User: Which part of the target does this binder cover? The target is a bacterial DUF3703 domain-containing protein, and the binder is a 65-residue minibinder.

Target sequence: MYLSGEYIWEQGMIKDRRQKFQDEISAYREARSSAIGAGRENGSNNGSKNDNIALAWLHLERAHILGQAYFFEHLHVHWLMLCFAVSLWDFREIGGQVFRLILAPLGNITGRLPMGNNGRSHVSAFAPMEIPDDLRFD

Starting binder sequence: SKYIKFLIKFAKYAIKFYKYMAKYYKDLADKYGDQDDKNNAINYRTDVKNFKIDVEELEEILAAL

Co-folded model of the target and the binder:
Amino acid sequence: MYLSGEYIWEQGMIKDRRQKFQDEISAYREARSSAIGAGRENGSNNGSKNDNIALAWLHLERAHILGQAYFFEHLHVHWLMLCFAVSLWDFREIGGQVFRLILAPLGNITGRLPMGNNGRSHVSAFAPMEIPDDLRFD
Amino acid sequence: SKYIKFLIKFAKYAIKFYKYMAKYYKDLADKYGDQDDKNNAINYRTDVKNFKIDVEELEEILAAL
């Protein structure tokens, strides 16, 4: 008896994208927690704290790439980006994320979703960007 | 629509504020030579550039309605 490997593969690919999105969110939370812990534990680990802040942003950027086509995932990522920016007192990013939270429904409704955009305030909200190879689910 | 016009207004106010912040940090960097101030000035100028692009895109969307 032969099962359709192509059907199972395609279902696995859809689940893989959603699972990867959730994994990036979890990795964000871990990196954020480590950044807080590093600053509290030694006080002299500013380099480790900054590395964990950068890692936390990287995971949110990857989650945005994966989720921007999906209305609720898109809003969820921008909400997390806003919350993280607030925790860092990063007013540039706060302003950018407020703008993007308001803009995101327009993007999903109109389909104007720039491919590979990482969702950060230091890039245009409409700028296409290169998609990392491990985030391609073709 | 009023929604798109609000987004344009938001971005234009952000441009004004970020231009001020870019000059503020540039003046500090010129005075004290702190690399963090220099980087902040560059970052705010980049934000201005990106909001200008966003305004242009939003104005095109508005004009198509």
């Amino acid at each position: 008896m032969y099962l359709s490997g192509e059907y199972i593969w395609e279902q696995g690919m859809i689940k893989d994208r959603r699972q990867k999105f959730q994994d990036e969110i979890s990795a964000y939370r871990e990196a954020r927690s480590s950044a807080i812990g590093a600053g509290r534990e030694n006080g002299s680990n500013n380099g480790s704290k900054n590395d964990n802040i950068a890692l936390a942003w990287l995971h949110l950027e990857r989650a945005h790439i994966l989720g921007q086509a999906y209305f609720f995932e898109h809003l969820h990522v921008h909400w997390l980006m806003l919350c993280f920016a607030v925790s860092l007192w990063d007013f540039r990013e706060i302003g950018g994320q407020v703008f993007r939270l308001i803009l995101a429904p327009l993007g999903n409704i109109t389909g104007r979703l720039p491919m590979g955009n990482n969702g950060r305030s230091h890039v245009s909200a409409f700028a296409p960007m290169e998609i990392p190879d491990d985030l391609r689910f073709d | 629509s009023k929604y798109i016009k609000f987004l344009i207004k938001f971005a234009k106010y952000a441009i004004k504020f970020y231009k001020y912040m870019a000059k503020y940090y540039k003046d500090l960097a010129d005075k004290y030579g702190d690399q963090d101030d220099k980087n902040n000035a560059i970052n705010y100028r980049t934000d201005v550039k990106n909001f200008k692009i966003d305004v242009e895109e939003l104005e095109e969307i508005l004009a198509a309605l």

Advisor: It covers a largely hydrophobic helical surface, including target V98, F99, I102, L103 and L106, with R92 at one end. Beside this lie loop residues R112 and H122 to F126. The binder's first helix rests mainly on the hydrophobic stretch, while its second runs from R92 past F99 to the loops. All structures and binding effects here are computed, not measured in a laboratory.

User: Each round changes the best design so far, which I'll call the template. What happens to predicted binding with L58E?

Advisor: It likely goes down. Binder L58, in the second helix, packs against target F99 and F126. The variant has no reliable modelled placement, so its contacts are unknown, but a charged carboxylate is probably a poor partner for two aromatic rings. L58 stays.

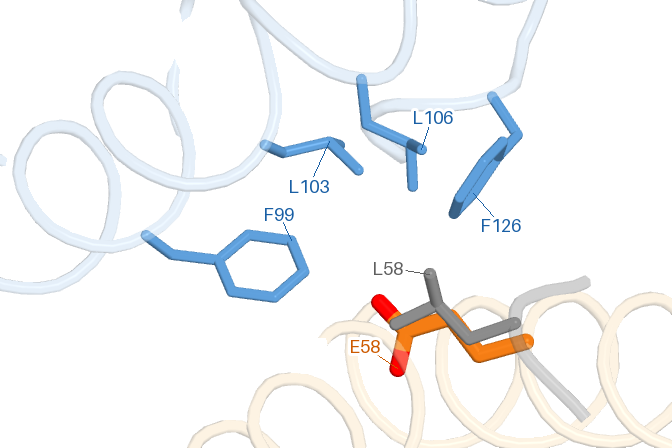
L58E near target F99, L103, L106 and F126, with the old side chain gray, the new one orange and target residues blue. Only one of the repeated predictions is pictured each time, with dashes for its possible hydrogen bonds; the description keeps to bonds found in a majority of the models.

User: Is N50G/E57Q/L58A predicted to bind more tightly than the template?

Advisor: No, predicted binding is weaker, with no dependable pose. In the template, binder N50 hydrogen-bonds to the target's H122 backbone and touches V123 and S124, while E57 forms a salt bridge with R112. Glycine has no side chain to offer, glutamine has no charge, and alanine shortens the reach toward F99 and F126. Any of these could matter, and none is kept.

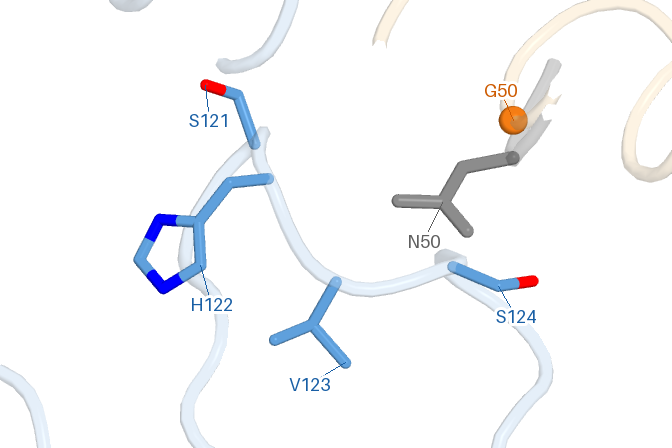
N50G beside target S121, H122, V123 and S124.

User: After D54Y/E57N, is the binder expected to attach better?

Advisor: No, it is expected to attach less well. Binder D54 hydrogen-bonds to target S124 and the A125 backbone while lying against F99 and F126. The variant's position is uncertain, but tyrosine may be too bulky there, and asparagine at 57 cannot form a salt bridge with R112. The template stands.

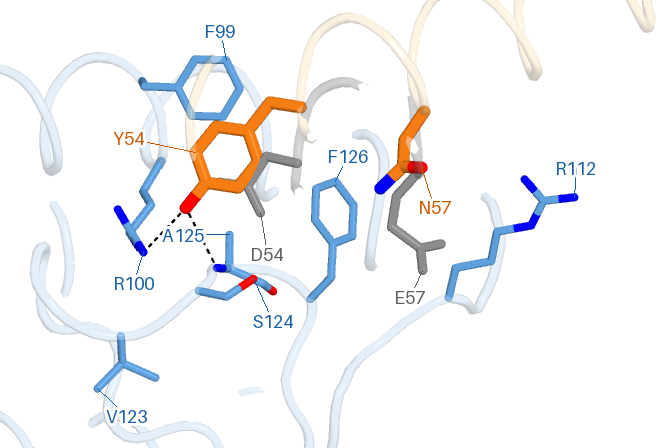
D54Y/E57N among target F99, R100, R112 and V123 to F126.

User: Would D47K/F51I/D54E be expected to bind more weakly or more strongly?

Advisor: More weakly, most likely, and it finds no convincing pose. Binder D47 pairs with target R92, so lysine would put like charges together. Isoleucine removes the ring that F51 lays against target F99, and glutamate may overshoot D54's hydrogen-bond partners. These effects cannot be separated, and all three changes are dropped.

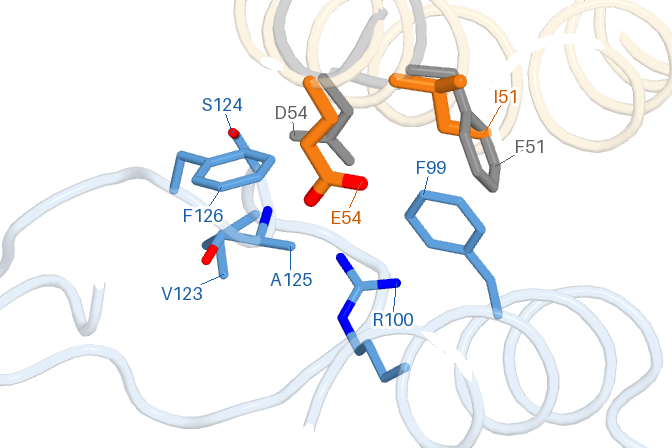
D54E and F51I, laid onto the earlier design's pose, near target F99, R100 and V123 to F126.

User: How does F10Y look for binding?

Advisor: Promising: predicted binding improves. Binder F10, in the first helix, packs against target V98 and F99. Tyrosine keeps both contacts and adds a hydrogen bond to the backbone of target G95. Glycine leaves its backbone accessible, which plausibly suits a hydroxyl at the tip of a ring. Y10 enters the template.

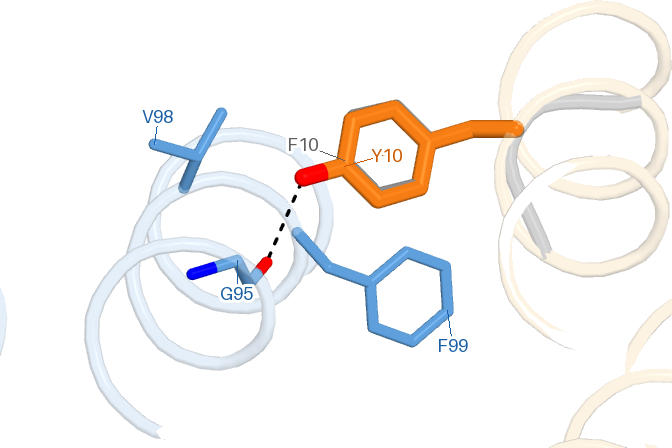
F10Y beside target G95, V98 and F99.

User: I need a binder at least as good as the template. Does I4M/L7N/Y10R clear that bar?

Advisor: No, it is predicted to fall far short. Binder I4 touches target L106, L7 sits against F99, I102 and L103, and Y10 covers V98 and F99. No trustworthy pose emerges. Putting an amide and a charge against this greasy surface is a likely cause, though no single change can be blamed. The template is unchanged.

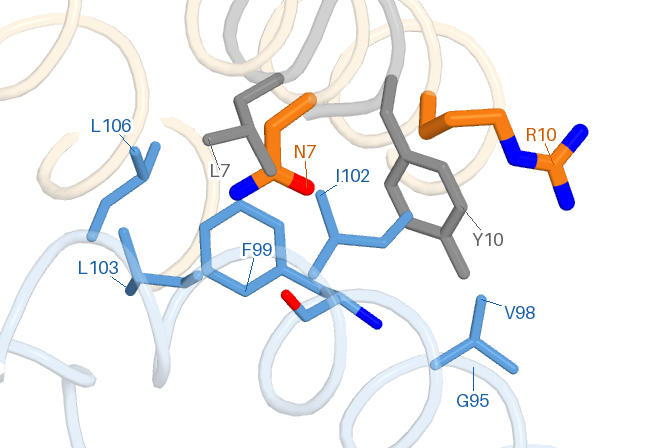
L7N and Y10R near target G95, V98, F99, I102, L103 and L106.

User: What happens to computed binding with Y24K/K49A/E59K?

Advisor: It likely goes up. None of these binder positions, 24 in the first helix or 49 and 59 in the second, touches the target consistently before or after. The binder becomes more positive overall, but the contacts do not explain the gain. All three carry forward.

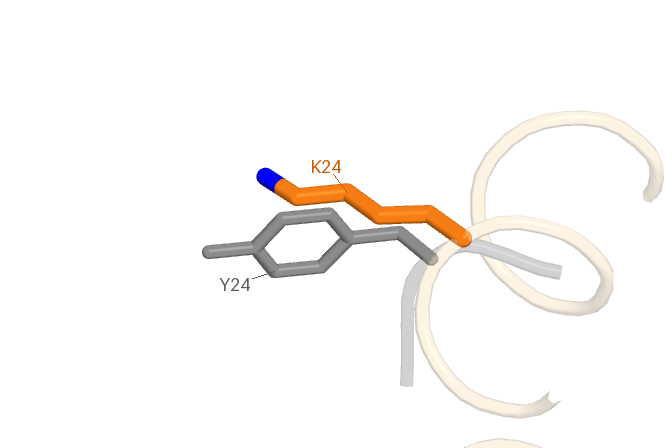
Y24K, with no target residue close enough to be drawn.

User: Is L7W predicted to bind more tightly than the template?

Advisor: No, computed binding is much weaker, and the binder cannot be placed with confidence. Its L7 nestles against target F99, I102 and L103. Tryptophan is also hydrophobic but far larger, which suggests that this spot needs the right size as well as a nonpolar side chain. L7 remains.

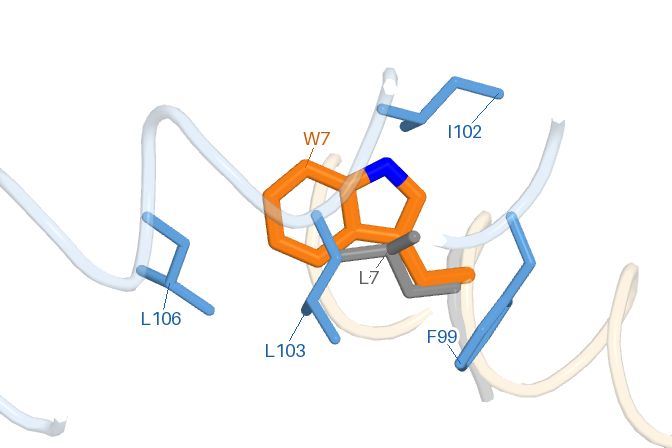
L7W among target F99, I102, L103 and L106.

User: Is the binder expected to attach better after Y3A/N43G/E56K?

Advisor: Yes, it is predicted to attach better. Binder Y3 hydrogen-bonds to the backbone of target I102 and L106 and packs on L106; alanine keeps only the packing. Binder N43 lies against target R92 and bonds to it through its backbone, whereas glycine only grazes it. Position 56 has no lasting contact either way. Binder I4 also loses touch with L106, and A11 with F99. These losses do not account for a gain, but the three changes together become the template.

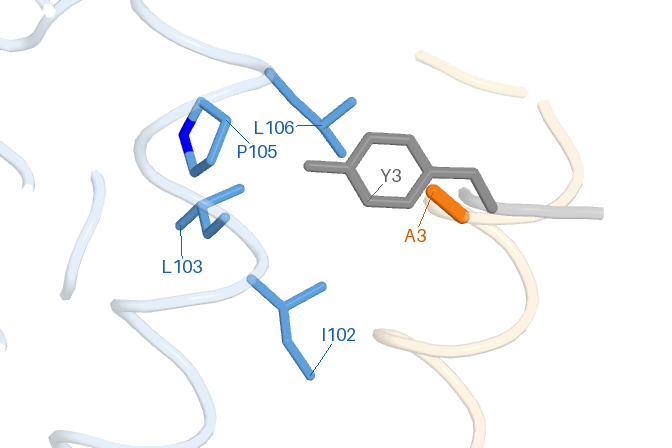
Y3A beside target I102, L103, P105 and L106.

User: Would A3S/N40H/L58Y be predicted to bind more weakly or more strongly?

Advisor: Far more weakly, most likely, with no credible pose. Serine makes the binder's small contact with target L106 more polar, and N40 has no regular contact to lose. Tyrosine may crowd target F99 and F126, where L58 fits. That would agree with the earlier setbacks involving position 58, although this round does not isolate it. None is adopted.

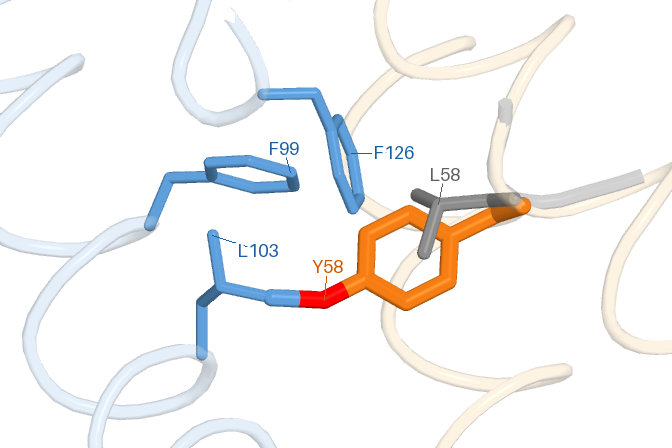
L58Y near target F99, L103 and F126.

User: How does G43D look for binding?

Advisor: Poor; predicted binding deteriorates sharply. Binder G43 only brushes target R92, while aspartate packs against it, makes a backbone hydrogen bond and adds a salt bridge. Those contacts look favorable and do not explain the loss, so an extra salt bridge is no guarantee of a better design. G43 stays.

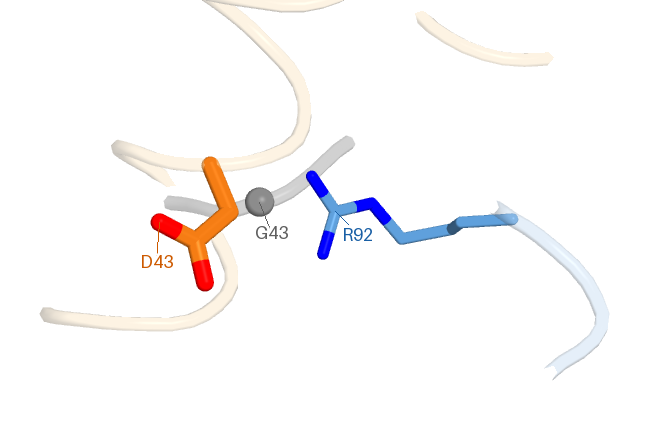
G43D beside target R92.

User: Is Y10F at least as good as the template?

Advisor: No, it is expected to fall well short. Phenylalanine still packs against target V98 and F99, but the hydrogen bond to the G95 backbone disappears. Only the hydroxyl differs, so this reversal supports the idea that the bond matters. The binder keeps Y10.

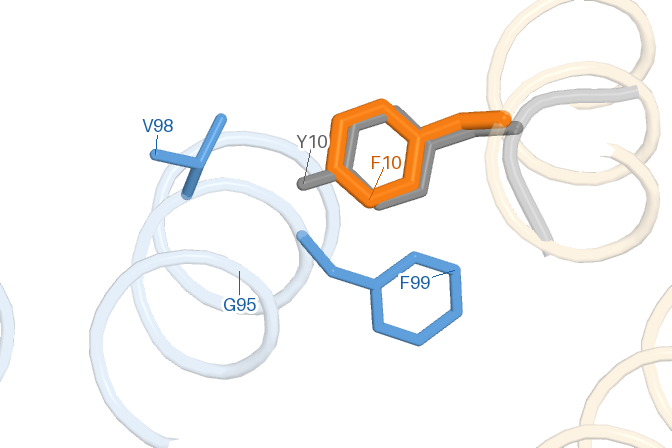
Y10F near target G95, V98 and F99.

User: What happens to modelled binding with Y10S?

Advisor: It likely drops a long way, and no pose is reliable. Serine has a hydroxyl, but is probably too short to reach target G95 and has no ring to cover V98 and F99. Binder position 10 seems to need both of tyrosine's features, so it is left alone.

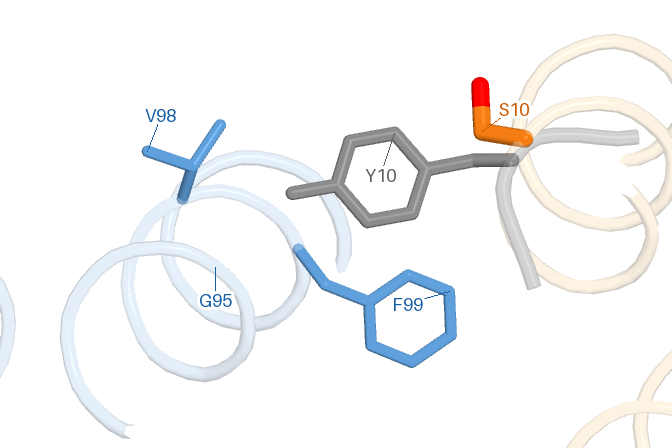
Y10S with target G95, V98 and F99.

User: Is F51Y expected to bind more tightly than the template?

Advisor: Yes, it is modelled as binding more tightly. Either ring at binder position 51 packs against target F99, and no new hydrogen bond appears. Elsewhere, binder Y10 now packs on target G95 and A11 regains F99, so the first helix may settle more snugly. Y51 joins the template.

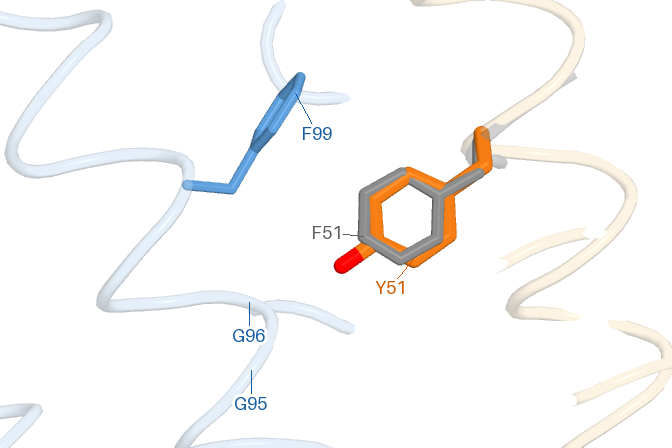
F51Y beside target G95, G96 and F99.

User: After A11G/F17V, is the binder expected to attach better?

Advisor: Yes, the prediction is that it does. Binder A11 rests on target F99, which glycine scarcely reaches, and position 17 makes no steady contact in either form. Binder D54 gains packing against target S124, while I53 loses it and Y10 loses its packing on G95. This hints at a small shift in seating, without a clear cause for the gain. Both changes are kept.

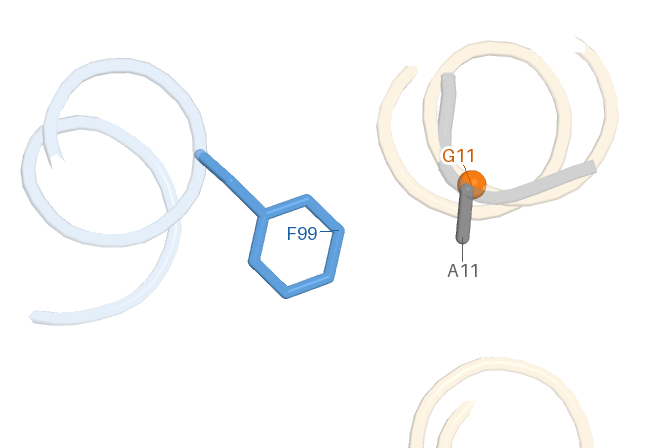
A11G next to target F99.

User: Would K2P be predicted to bind more weakly or more strongly?

Advisor: More strongly, most likely. Neither residue at binder position 2 makes a persistent contact with the target. Proline is often comfortable at the start of a helix and might steady this one, but that is conjecture. P2 carries forward.

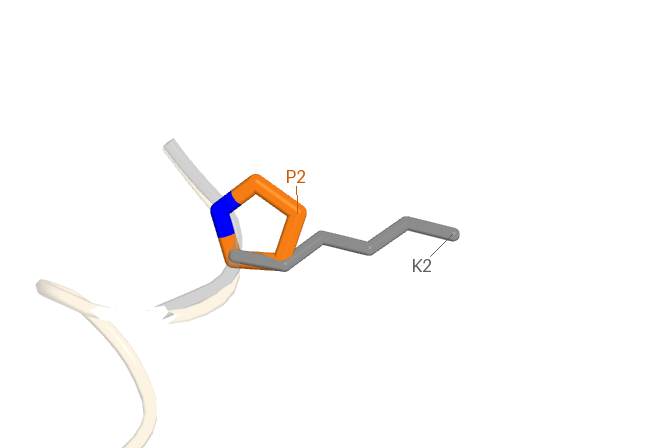
K2P, with no target residue near enough to be shown.

User: How does K5E/G43N/Y51F look for binding?

Advisor: Poor; computed binding declines. Binder position 5 stays clear of the interface. In this template, G43 makes a backbone hydrogen bond with target R92, which asparagine exchanges for packing. F51 still touches target F99, and binder Y18 gains a hydrogen bond to the R92 backbone. Two changes undo parts of earlier gains, which may explain the decline, but their shares are unknown. The template holds.

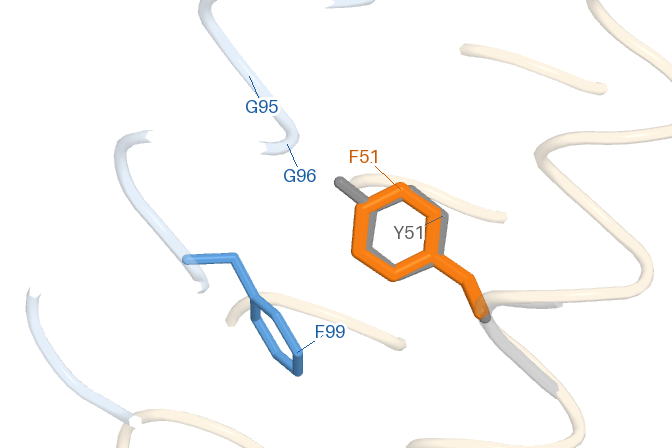
Y51F near target G95, G96 and F99.

User: Does A3I/Y10E/D47G at least match the template?

Advisor: No, it is predicted to fall far below it, without a settled pose. Isoleucine adds bulk beside target L106, glutamate removes the ring that covers V98 and F99 and bonds to G95, and glycine gives up the salt bridge with R92. Losing Y10 could be enough, judging by the single changes there. All three are discarded.

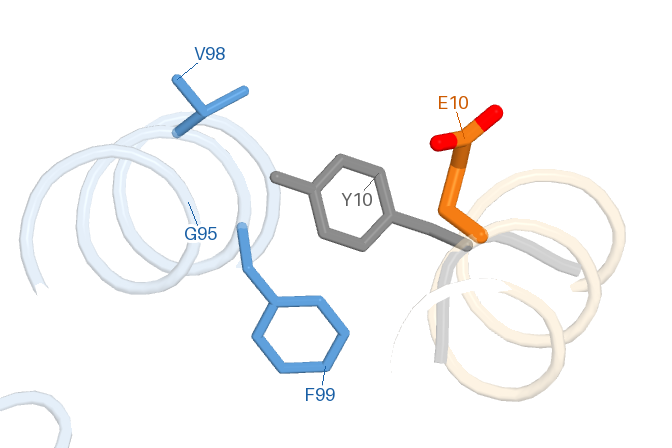
Y10E, laid onto the earlier design's pose, near target G95, V98 and F99.

User: Which design comes out best overall?

Advisor: The template that emerges from the K2P round. It carries K2P/Y3A/F10Y/A11G/F17V/Y24K/N43G/K49A/F51Y/E56K/E59K, has a confidently modelled interface, and is predicted to bind far better than the starting design.

Final binder sequence: SPAIKFLIKYGKYAIKVYKYMAKKYKDLADKYGDQDDKNNAIGYRTDVANYKIDVKELKEILAAL

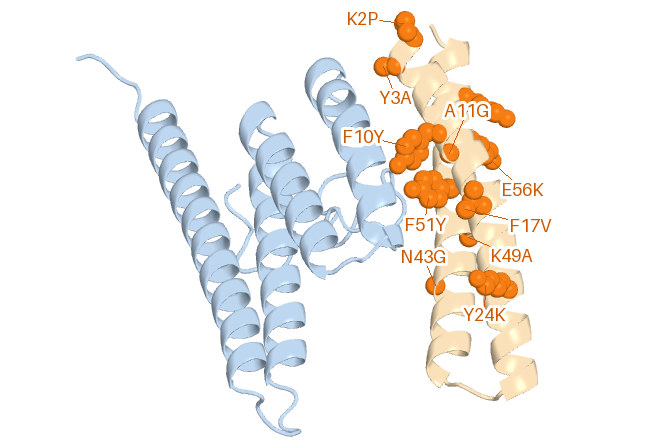
The whole final complex, with the target pale blue, the binder pale orange and side chains that differ from the start shown as orange spheres.

User: So what does this target want from a binder?

Advisor: The predictions favor a closely fitted hydrophobic cover around target F99, supplied by binder L7, Y10, Y51 and L58. Leucine suits 7 and 58. Tyrosine suits 10, where it packs and also bonds to the G95 backbone, and it is preferred to phenylalanine at 51. Binder A3, F6 and I61 extend the cover to target L106, I102 and F126, respectively.

Around that core, they favor keeping binder D47 paired with target R92, Y44 against the same arginine, and glycine at 43. Binder N50 and D54 hydrogen-bond to the target's H122 to A125 loop, and E57 lies against F126, though its starting salt bridge with R112 is absent from the final model. The support for D47, N50, D54 and E57 comes only from combined changes, and F6, Y44 and I61 are untested.

The predictions argue against tryptophan at 7, charge or probably extra bulk at 58, aspartate at 43, and giving up either the ring or the hydroxyl at 10. Some gains come from positions away from the interface, so the predictions also favor exploring those while leaving the hydrophobic core and its polar anchors intact.